# Side-chain changes in a minibinder against an Lrp/AsnC ligand-binding domain

A proline at the head of a short helix sits between the two stretches of exposed strand that frame this site. It belongs to an Lrp/AsnC ligand binding domain-containing protein, the target of our 88-residue minibinder. Every structure and outcome here comes from computation, with nothing measured at the bench.

Target sequence: MTPAPGPGLRLVTSPAHPAGSPPLRAVARVRSGPARLDFEQLAARIPAVQWGLALAGDADLELHLACRDPQELREVVATLRRAGAAGVQVELVLRTLLPAAAAPSTVLPARSTVA

Starting binder: HNRPRRILLTTEVFDDNGRLRGTLTMFAEEDGASYEANVGGRPIRDVLIRINDDENGLSVDVAADVRSPDERRIVDALAMEFARFLFQ

Backbone model:
């Protein structure tokens, strides 16, 4: 639970988006409302959607997004809500993790070298 | 390799006297993004923010390595304002 900001606090947000920034990558987990959401229709409407998963749990879809900037992420969430999502949960991707076999260049980690 | 990180968004919180109490900055990384917070000059480590927008409205779940209730209060306020900016 988050208490309301106390008296005497003022908050200011300043956007900055330098040209040439890497895409803002995020995961959106989407719970459908009364109308079932269709991944293909959403992906056609939302260019930021790169791929997704259909889930059997609380969320119906997990969308993997690449947005130009925070404004595009805001627009994705708005589009999902207008399409009938009852809930959207968003997290930023910190980095992509791959098994060592998918990173073919280089040093095998099984050998340690002391320098 | 002295490449400055690119700032995407900064949220600041001030007291009634205009003194800066804390910041939350979102940085672009090469294959992701990261958050850095500061409260009263102390860096707050391991900040993770999950933003929820559902029938109960906008809310955030915030993990952070805070050391006091005051730090918890400021970090939570920063994260909520960050979420409001993204979802307004």
């Amino acid at each position: 639970m988050t208490p309301a900001p106390g008296p005497g606090l003022r908050l200011v947000t300043s956007p900055a988006h330098p040209a040439g920034s890497p895409p803002l990558r995020a995961v959106a987990r989407v719970r459908s409302g009364p109308a079932r959401l269709d991944f293909e229709q959403l992906a056609a409407r939302i260019p930021a959607v790169q791929w997704g998963l259909a889930l059997a749990g609380d969320a119906d879809l997990e969308l993997h997004l690449a947005c130009r900037d925070p404004q595009e992420l805001r627009e994705v969430v708005a589009t999902l809500r207008r399409a009938g999502a009852a809930g959207v949960q968003v997290e930023l991707v910190l980095r992509t993790l791959l098994p060592a076999a998918a990173a073919p260049s280089t040093v095998l980690p099984a050998r340690s070298t002391v320098a | 390799h002295n490449r400055p990180r690119r700032i995407l968004l900064t949220t600041e919180v001030f007291d009634d006297n205009g003194r800066l109490r804390g910041t939350l900055t979102m940085f672009a990384e090469e294959d992701g993004a990261s958050y850095e917070a500061n409260v009263g000059g102390r860096p707050i480590r391991d900040v993770l923010i999950r933003i929820n927008d559902d029938e109960n409205g906008l809310s955030v779940d915030v993990a952070a390595d805070v050391r006091s209730p005051d730090e918890r209060r400021i970090v939570d306020a920063l994260a909520m304002e960050f979420a409001r900016f993204l979802f307004q």

In the starting model, the binder's first strand pairs with the target backbone from Arg10 to Ala16, while its third and fifth strands pair with the stretch from Val88 to Val93. The end of the binder's helix rests against target Pro70, Val77 and Val90. In each round we change the parent, meaning the best design so far, and compare the variant with it.

## Round 1: F14Y

F14Y is predicted to leave the binder just as able to bind. Either ring lies against target Val12, and the backbone hydrogen bond to target Arg10 persists. Binder Asp31 picks up a salt bridge to target Arg25 without evident benefit, so the starting design remains the parent.

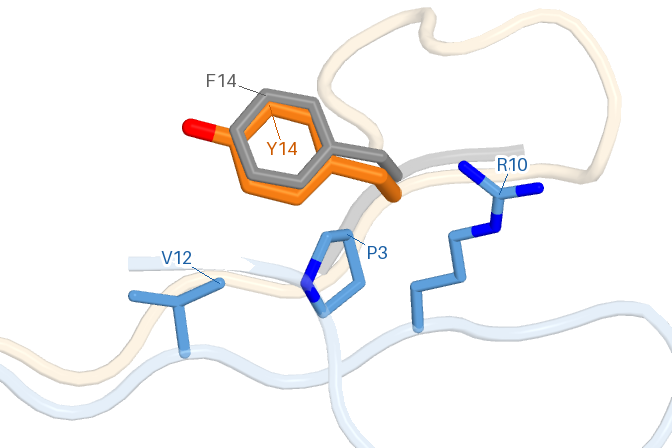
F14Y beside target Pro3, Arg10 and Val12, with the old side chain in gray, the new one in orange and target residues in blue. In every panel, a dashed line is a polar contact in that particular model; the description keeps to bonds found in a majority of the models.

## Round 2: R6Y

We would expect R6Y to bind far more tightly than its parent. Arg6, on the binder's first strand, only grazes the target loop from Pro18 to Pro22, whereas tyrosine settles against Pro18, Gly20, Ser21 and Pro22. Proline rings and exposed glycine backbone are good partners for a flat aromatic face, which probably explains the gain. Binder Leu8 and Met26 also reach target Leu24, although binder Asp31 gives up hydrogen bonds. R6Y is carried forward.

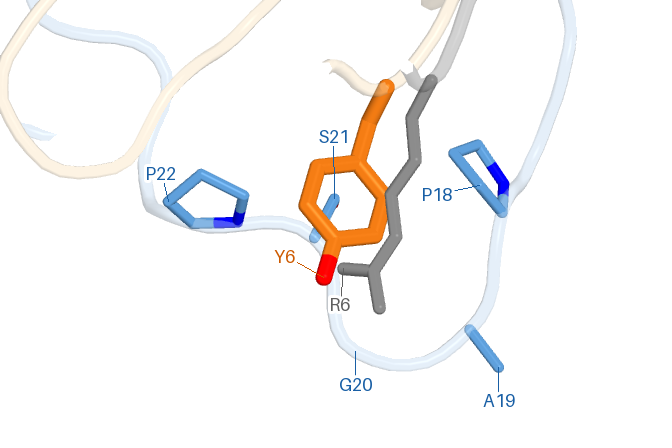
R6Y beside the target loop from Pro18 to Pro22.

## Round 3: F85Q

The computed verdict on F85Q is detrimental. Phe85, near the end of the binder's helix, touches target Thr13 and Arg74 and makes a backbone hydrogen bond to that arginine. Glutamine keeps only the Thr13 contact, suggesting that a broad ring spans this gap better than a flexible amide. We keep Phe85.

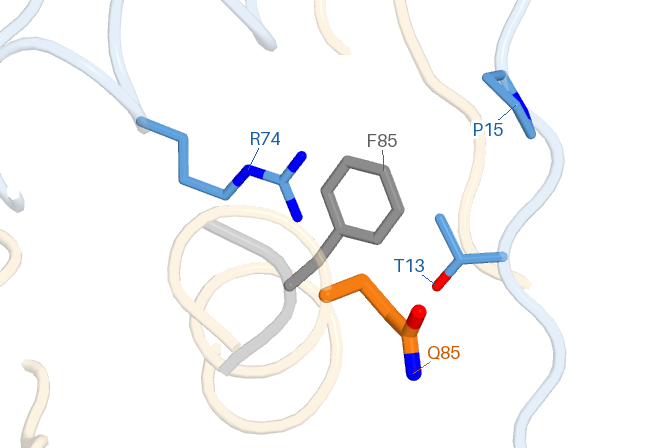
F85Q with target Thr13, Pro15 and Arg74.

## Round 4: F14Y

Modelled on the Tyr6 parent, F14Y seems no different as a binder. The contacts with target Arg10 and Val12 are unchanged, and the added hydroxyl finds no steady partner. The parent stands.

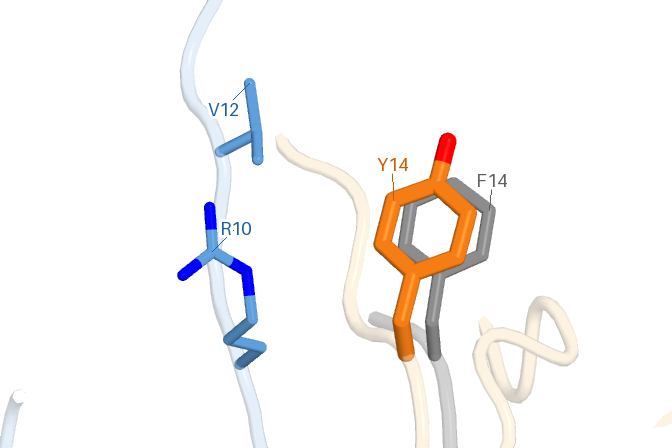
F14Y with target Arg10 and Val12.

## Round 5: I49V

The affinity of I49V is estimated to be lower than the parent's. Both side chains, on the binder's fifth strand, only brush target Val90 and Glu91, so the local contacts do not explain the loss. Binder Phe85 stops packing against target Arg74, which may point to an indirect effect through the binder's fold. Ile49 stays.

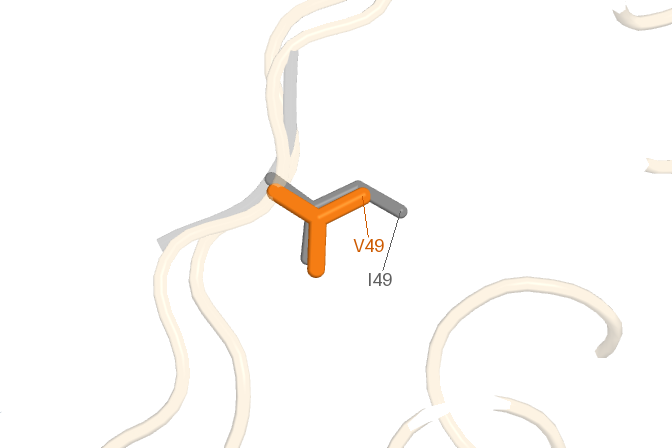
I49V, with no target residue near enough to be drawn.

## Round 6: E12A

E12A is predicted to be binding-neutral. Binder Glu12 holds target Val12 through a main-chain hydrogen bond, while alanine is left with glancing contacts to target Arg10 and Leu11. The rest of the strand pairing presumably suffices, and we keep the parent.

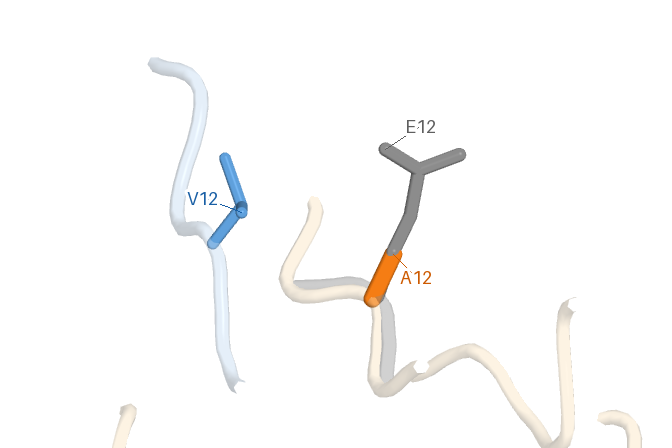
E12A opposite target Val12.

## Round 7: Y6L

Y6L is predicted to leave the binder far less able to bind. Where tyrosine covers target Pro18, Gly20, Ser21 and Pro22, leucine reaches only Ser21, and binder Leu8 comes away from target Leu24 and Pro70. With both arginine and leucine faring much worse, this loop seems to reward the breadth of a ring more than length or greasiness alone. Tyr6 stays.

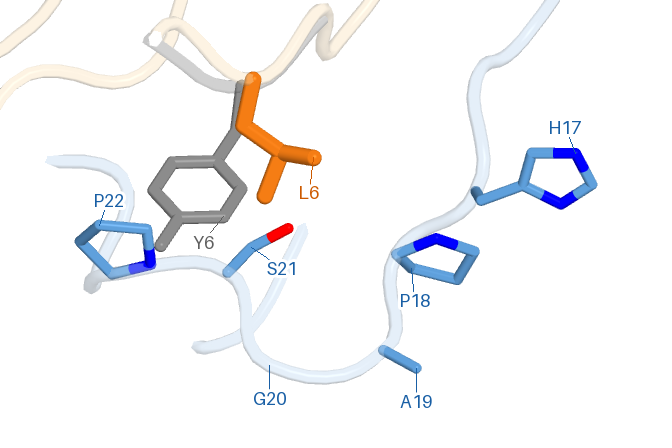
Y6L beside the target loop from His17 to Pro22.

## Round 8: L86R

We would expect L86R to bind far more weakly than the parent. Leu86, on the binder's helix, sits against target Leu73; arginine gives that up and merely skims target Thr13 and Arg74. Binder Phe87 also loses target Val77, and binder Leu9 loses target Thr13. A charge is probably hard to accommodate on this nonpolar patch, especially beside another arginine. The change is dropped.

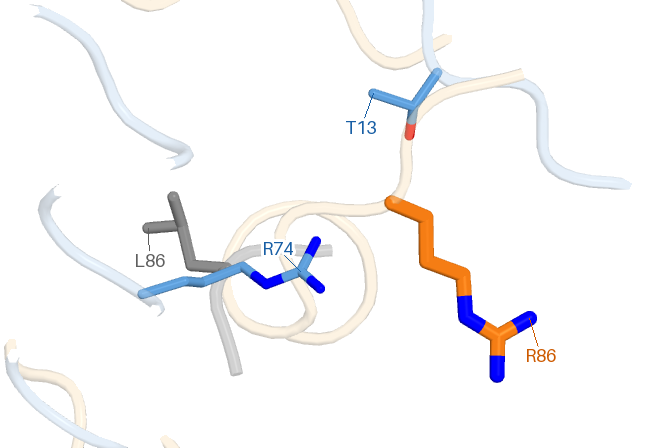
L86R near target Thr13 and Arg74, with the old binder laid onto the new pose.

## Round 9: I7P

The computed verdict on I7P is beneficial. Isoleucine and proline alike make only slight contact with target Ala16 and Pro18, so the contacts offer no explanation. Shedding a poorly used hydrophobic side chain, or altering the backbone next to binder Tyr6, might help, but both are guesses. The parent is now R6Y/I7P.

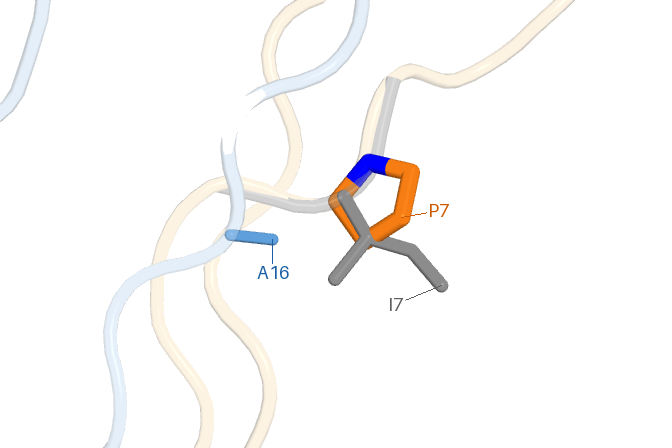
I7P near target Ala16.

## Round 10: E55W

Modelled in the complex, E55W appears to be a weaker binder. Glu55, in a binder loop, forms a salt bridge with target Arg31, and tryptophan trades it for contact with target Ala86. So small a nonpolar surface probably cannot repay the lost charge pair. Binder Leu9 and Phe87 lose some packing too, and we keep Glu55.

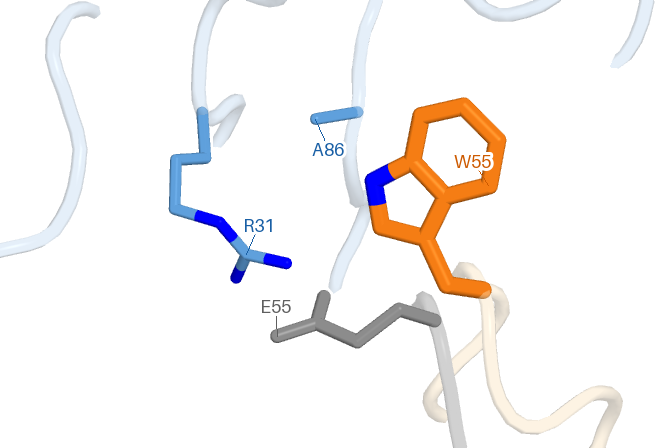
E55W with target Arg31 and Ala86.

## Round 11: F14Y

On the R6Y/I7P background, the affinity of F14Y is estimated to be close to the parent's. The main-chain bond to target Arg10 survives, and binder Ile74 slips off target Leu9 at no apparent cost. Phe14 remains.

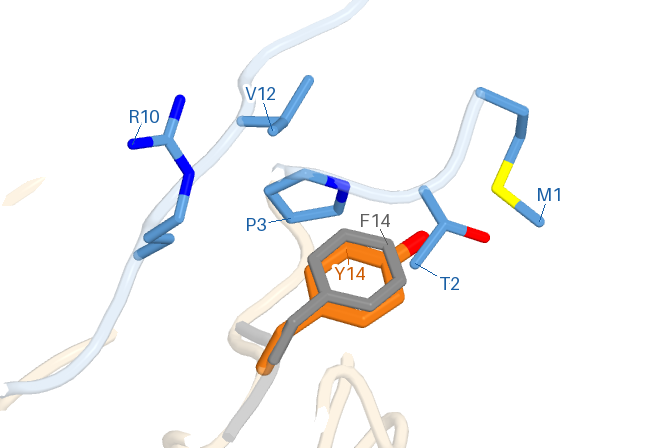
F14Y with target Arg10, Val12 and the N-terminal Met1 to Pro3.

## Round 12: L8E

L8E is computed to be neutral for binding. Binder Leu8 touches target Pro18, Leu24 and Pro70. Glutamate keeps the Pro70 contact and the backbone bond to target Ala16, and adds a hydrogen bond to target Ser21. That polar contact may offset the lost packing, but the change is not carried forward.

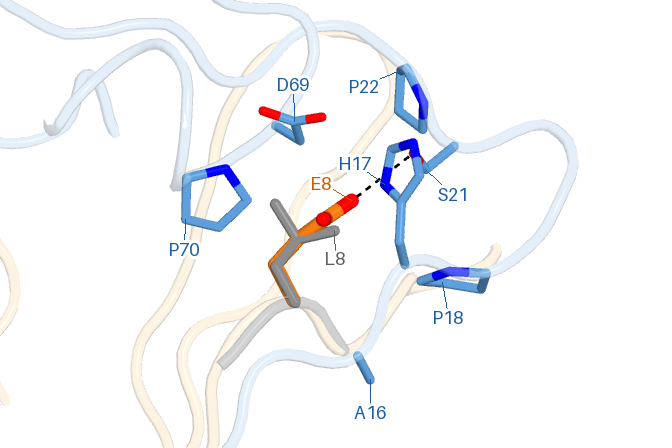
L8E among target Ala16, Pro18, Ser21 and Pro70.

## Round 13: L86R

With Pro7 in place, L86R is again predicted to leave the binder far less able to bind. The contact with target Leu73 goes, and this time arginine finds no lasting partner at all. Binder Phe87 also lifts off target Val88 and Val90. As before, new contacts from binder Asp53 and Asp54 do not make up the difference, so Leu86 stays.

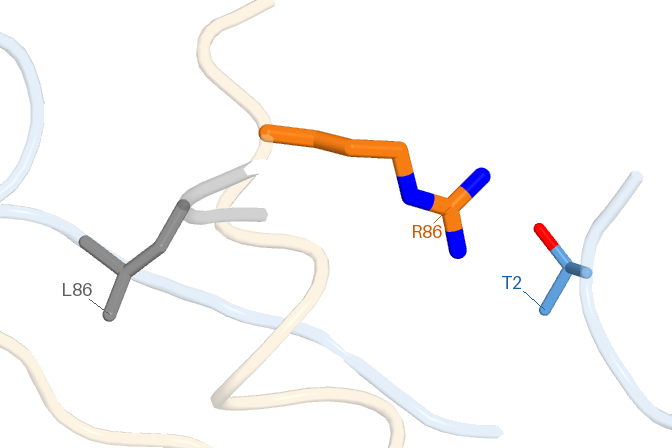
L86R and target Thr2, with the old binder superimposed on the new pose.

## Round 14: P7K/F14Y/D16E/P43I

We would expect P7K/F14Y/D16E/P43I to bind about as tightly as the parent. In the loop after the binder's first strand, Glu16 retains the aspartate's contact with target Gly8 and adds a main-chain hydrogen bond to it. Binder Lys7 is as peripheral as proline, Tyr14 keeps its bond to target Arg10, and binder position 43 stays off the interface.

Proline is evidently replaceable at position 7 in this company, although gains and losses could be cancelling. None of these changes is kept.

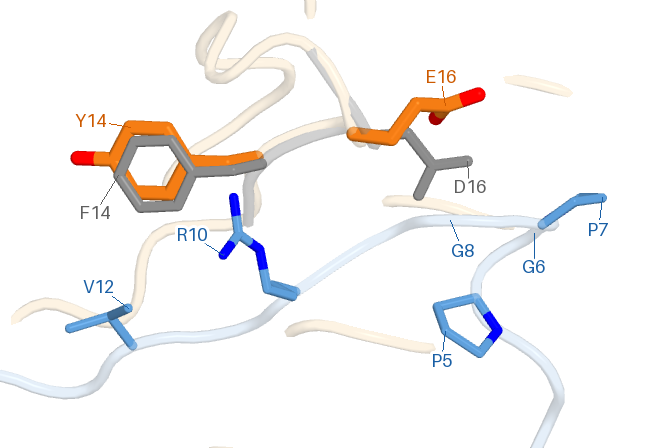
F14Y and D16E beside target Pro7, Gly8, Arg10 and Val12.

## Round 15: E29V

The computed verdict on E29V is inconsequential. Glu29, on the binder's second strand, lies at the fringe of target Pro22, and valine adds only a faint contact with target Leu94. Neither seems close enough to matter, and the parent is unchanged.

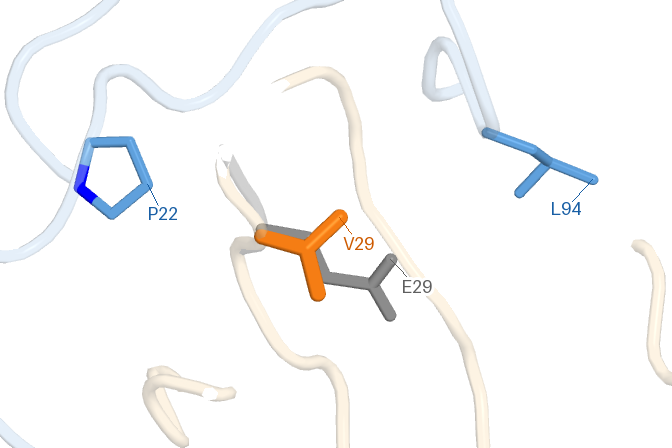
E29V near target Pro22 and Leu94.

## Round 16: F14E

As modelled, F14E seems no different as a binder. Glutamate loses the backbone bond to target Arg10 and sits loosely along target Gly8 to Arg10. Together with the tyrosine variants, this suggests that little depends on the side chain at this end of the binder's strand. We keep Phe14.

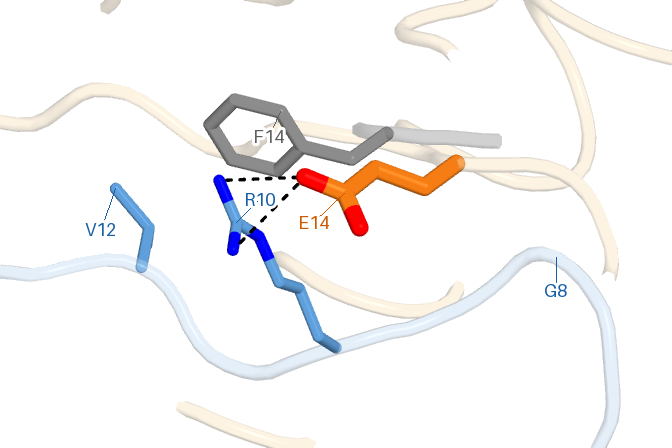
F14E with target Gly8, Arg10 and Val12.

## Round 17: L8F/L48F/A77G/F85Y

The affinity of L8F/L48F/A77G/F85Y is estimated to be near the parent's. Binder Phe48 extends from target Leu94 to Glu91 and Arg111, and binder Tyr85 adds target Pro70 while losing the backbone bond to Arg74. Binder Phe8 retains target Leu24 and Pro70 but gives up Pro18 and the pairing with Ala16.

Binder Gly77 loses alanine's light touch on target Leu9 and Leu11, and glycine generally destabilizes a helix. The added aromatic contacts may balance these costs, but we cannot separate the effects. The parent stands.

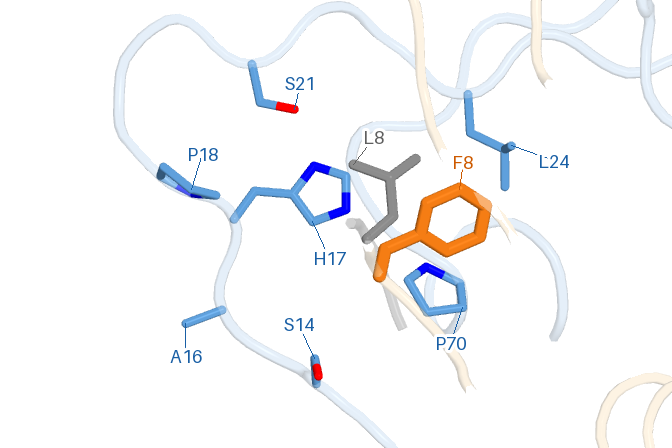
L8F among target Ala16, Pro18, Leu24 and Pro70.

## Round 18: V13A/E81Q/F85W/F87M

V13A/E81Q/F85W/F87M is a predicted gain for binding. Binder Trp85 keeps the contacts with target Thr13 and Arg74 and spreads onto Pro70 and Gln71. Binder Met87 holds target Val77 and the backbone bond to Arg81 but releases Val88 and Val90, and binder Leu86 now reaches that Val90. Binder Ala13 largely withdraws from target Leu9 and Leu11, while binder Gln81 rests on Leu11 as glutamate does.

The indole's wider coverage is a plausible source of the gain, but no variant isolates it. All four changes are carried forward together.

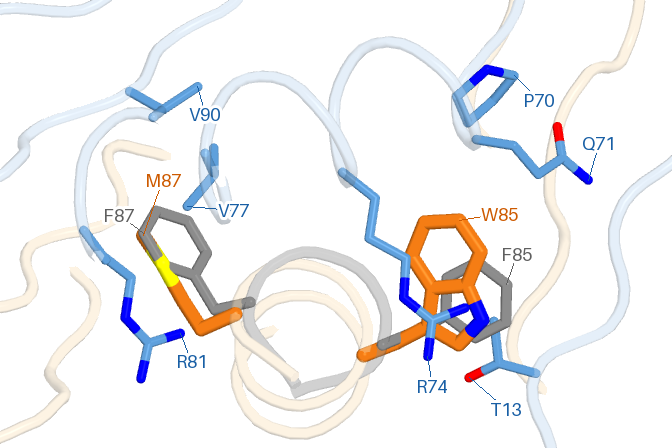
F85W and F87M with target Thr13, Pro70, Gln71, Arg74, Val77, Arg81 and Val90.

## The design with R6Y/I7P/V13A/E81Q/F85W/F87M

This is the best design of the series. It is predicted to bind far better than the start, and its interface is modelled with confidence.

Final binder: HNRPRYPLLTTEAFDDNGRLRGTLTMFAEEDGASYEANVGGRPIRDVLIRINDDENGLSVDVAADVRSPDERRIVDALAMQFARWLMQ

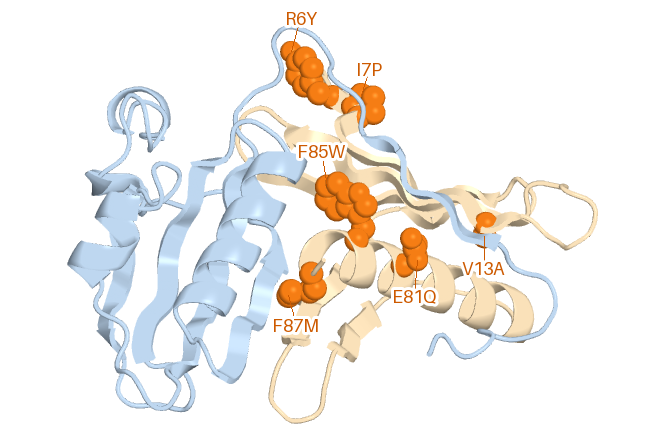
The whole final complex, with the target in pale blue, the binder in pale orange and side chains that differ from the start as orange spheres.

## What this target wants from a binder

The predictions favor a binder that pairs backbone with both target strands, using binder positions 8 to 14 on one side and 33, 51 and 53 on the other. On that frame they favor an aromatic ring at binder position 6, lying on the target's Pro18 to Pro22 loop. Proline next door at 7 is preferred to isoleucine, for reasons the contacts do not show.

At the end of the binder's helix, they favor a nonpolar cluster: an aromatic at 85 spanning target Thr13 and Arg74, leucine at 86 against target Leu73, and methionine or phenylalanine at 87 on target Val77. An acid at binder position 55 suits target Arg31. Binder Asp53 pairs similarly with target Arg81, though it is never varied. Binder positions 8, 12, 14 and 29 tolerate the substitutions tried.

The largest predicted penalties come with arginine or leucine at binder position 6 and arginine at 86. Glutamine at 85, tryptophan at 55 and shortening Ile49 to valine are also best avoided.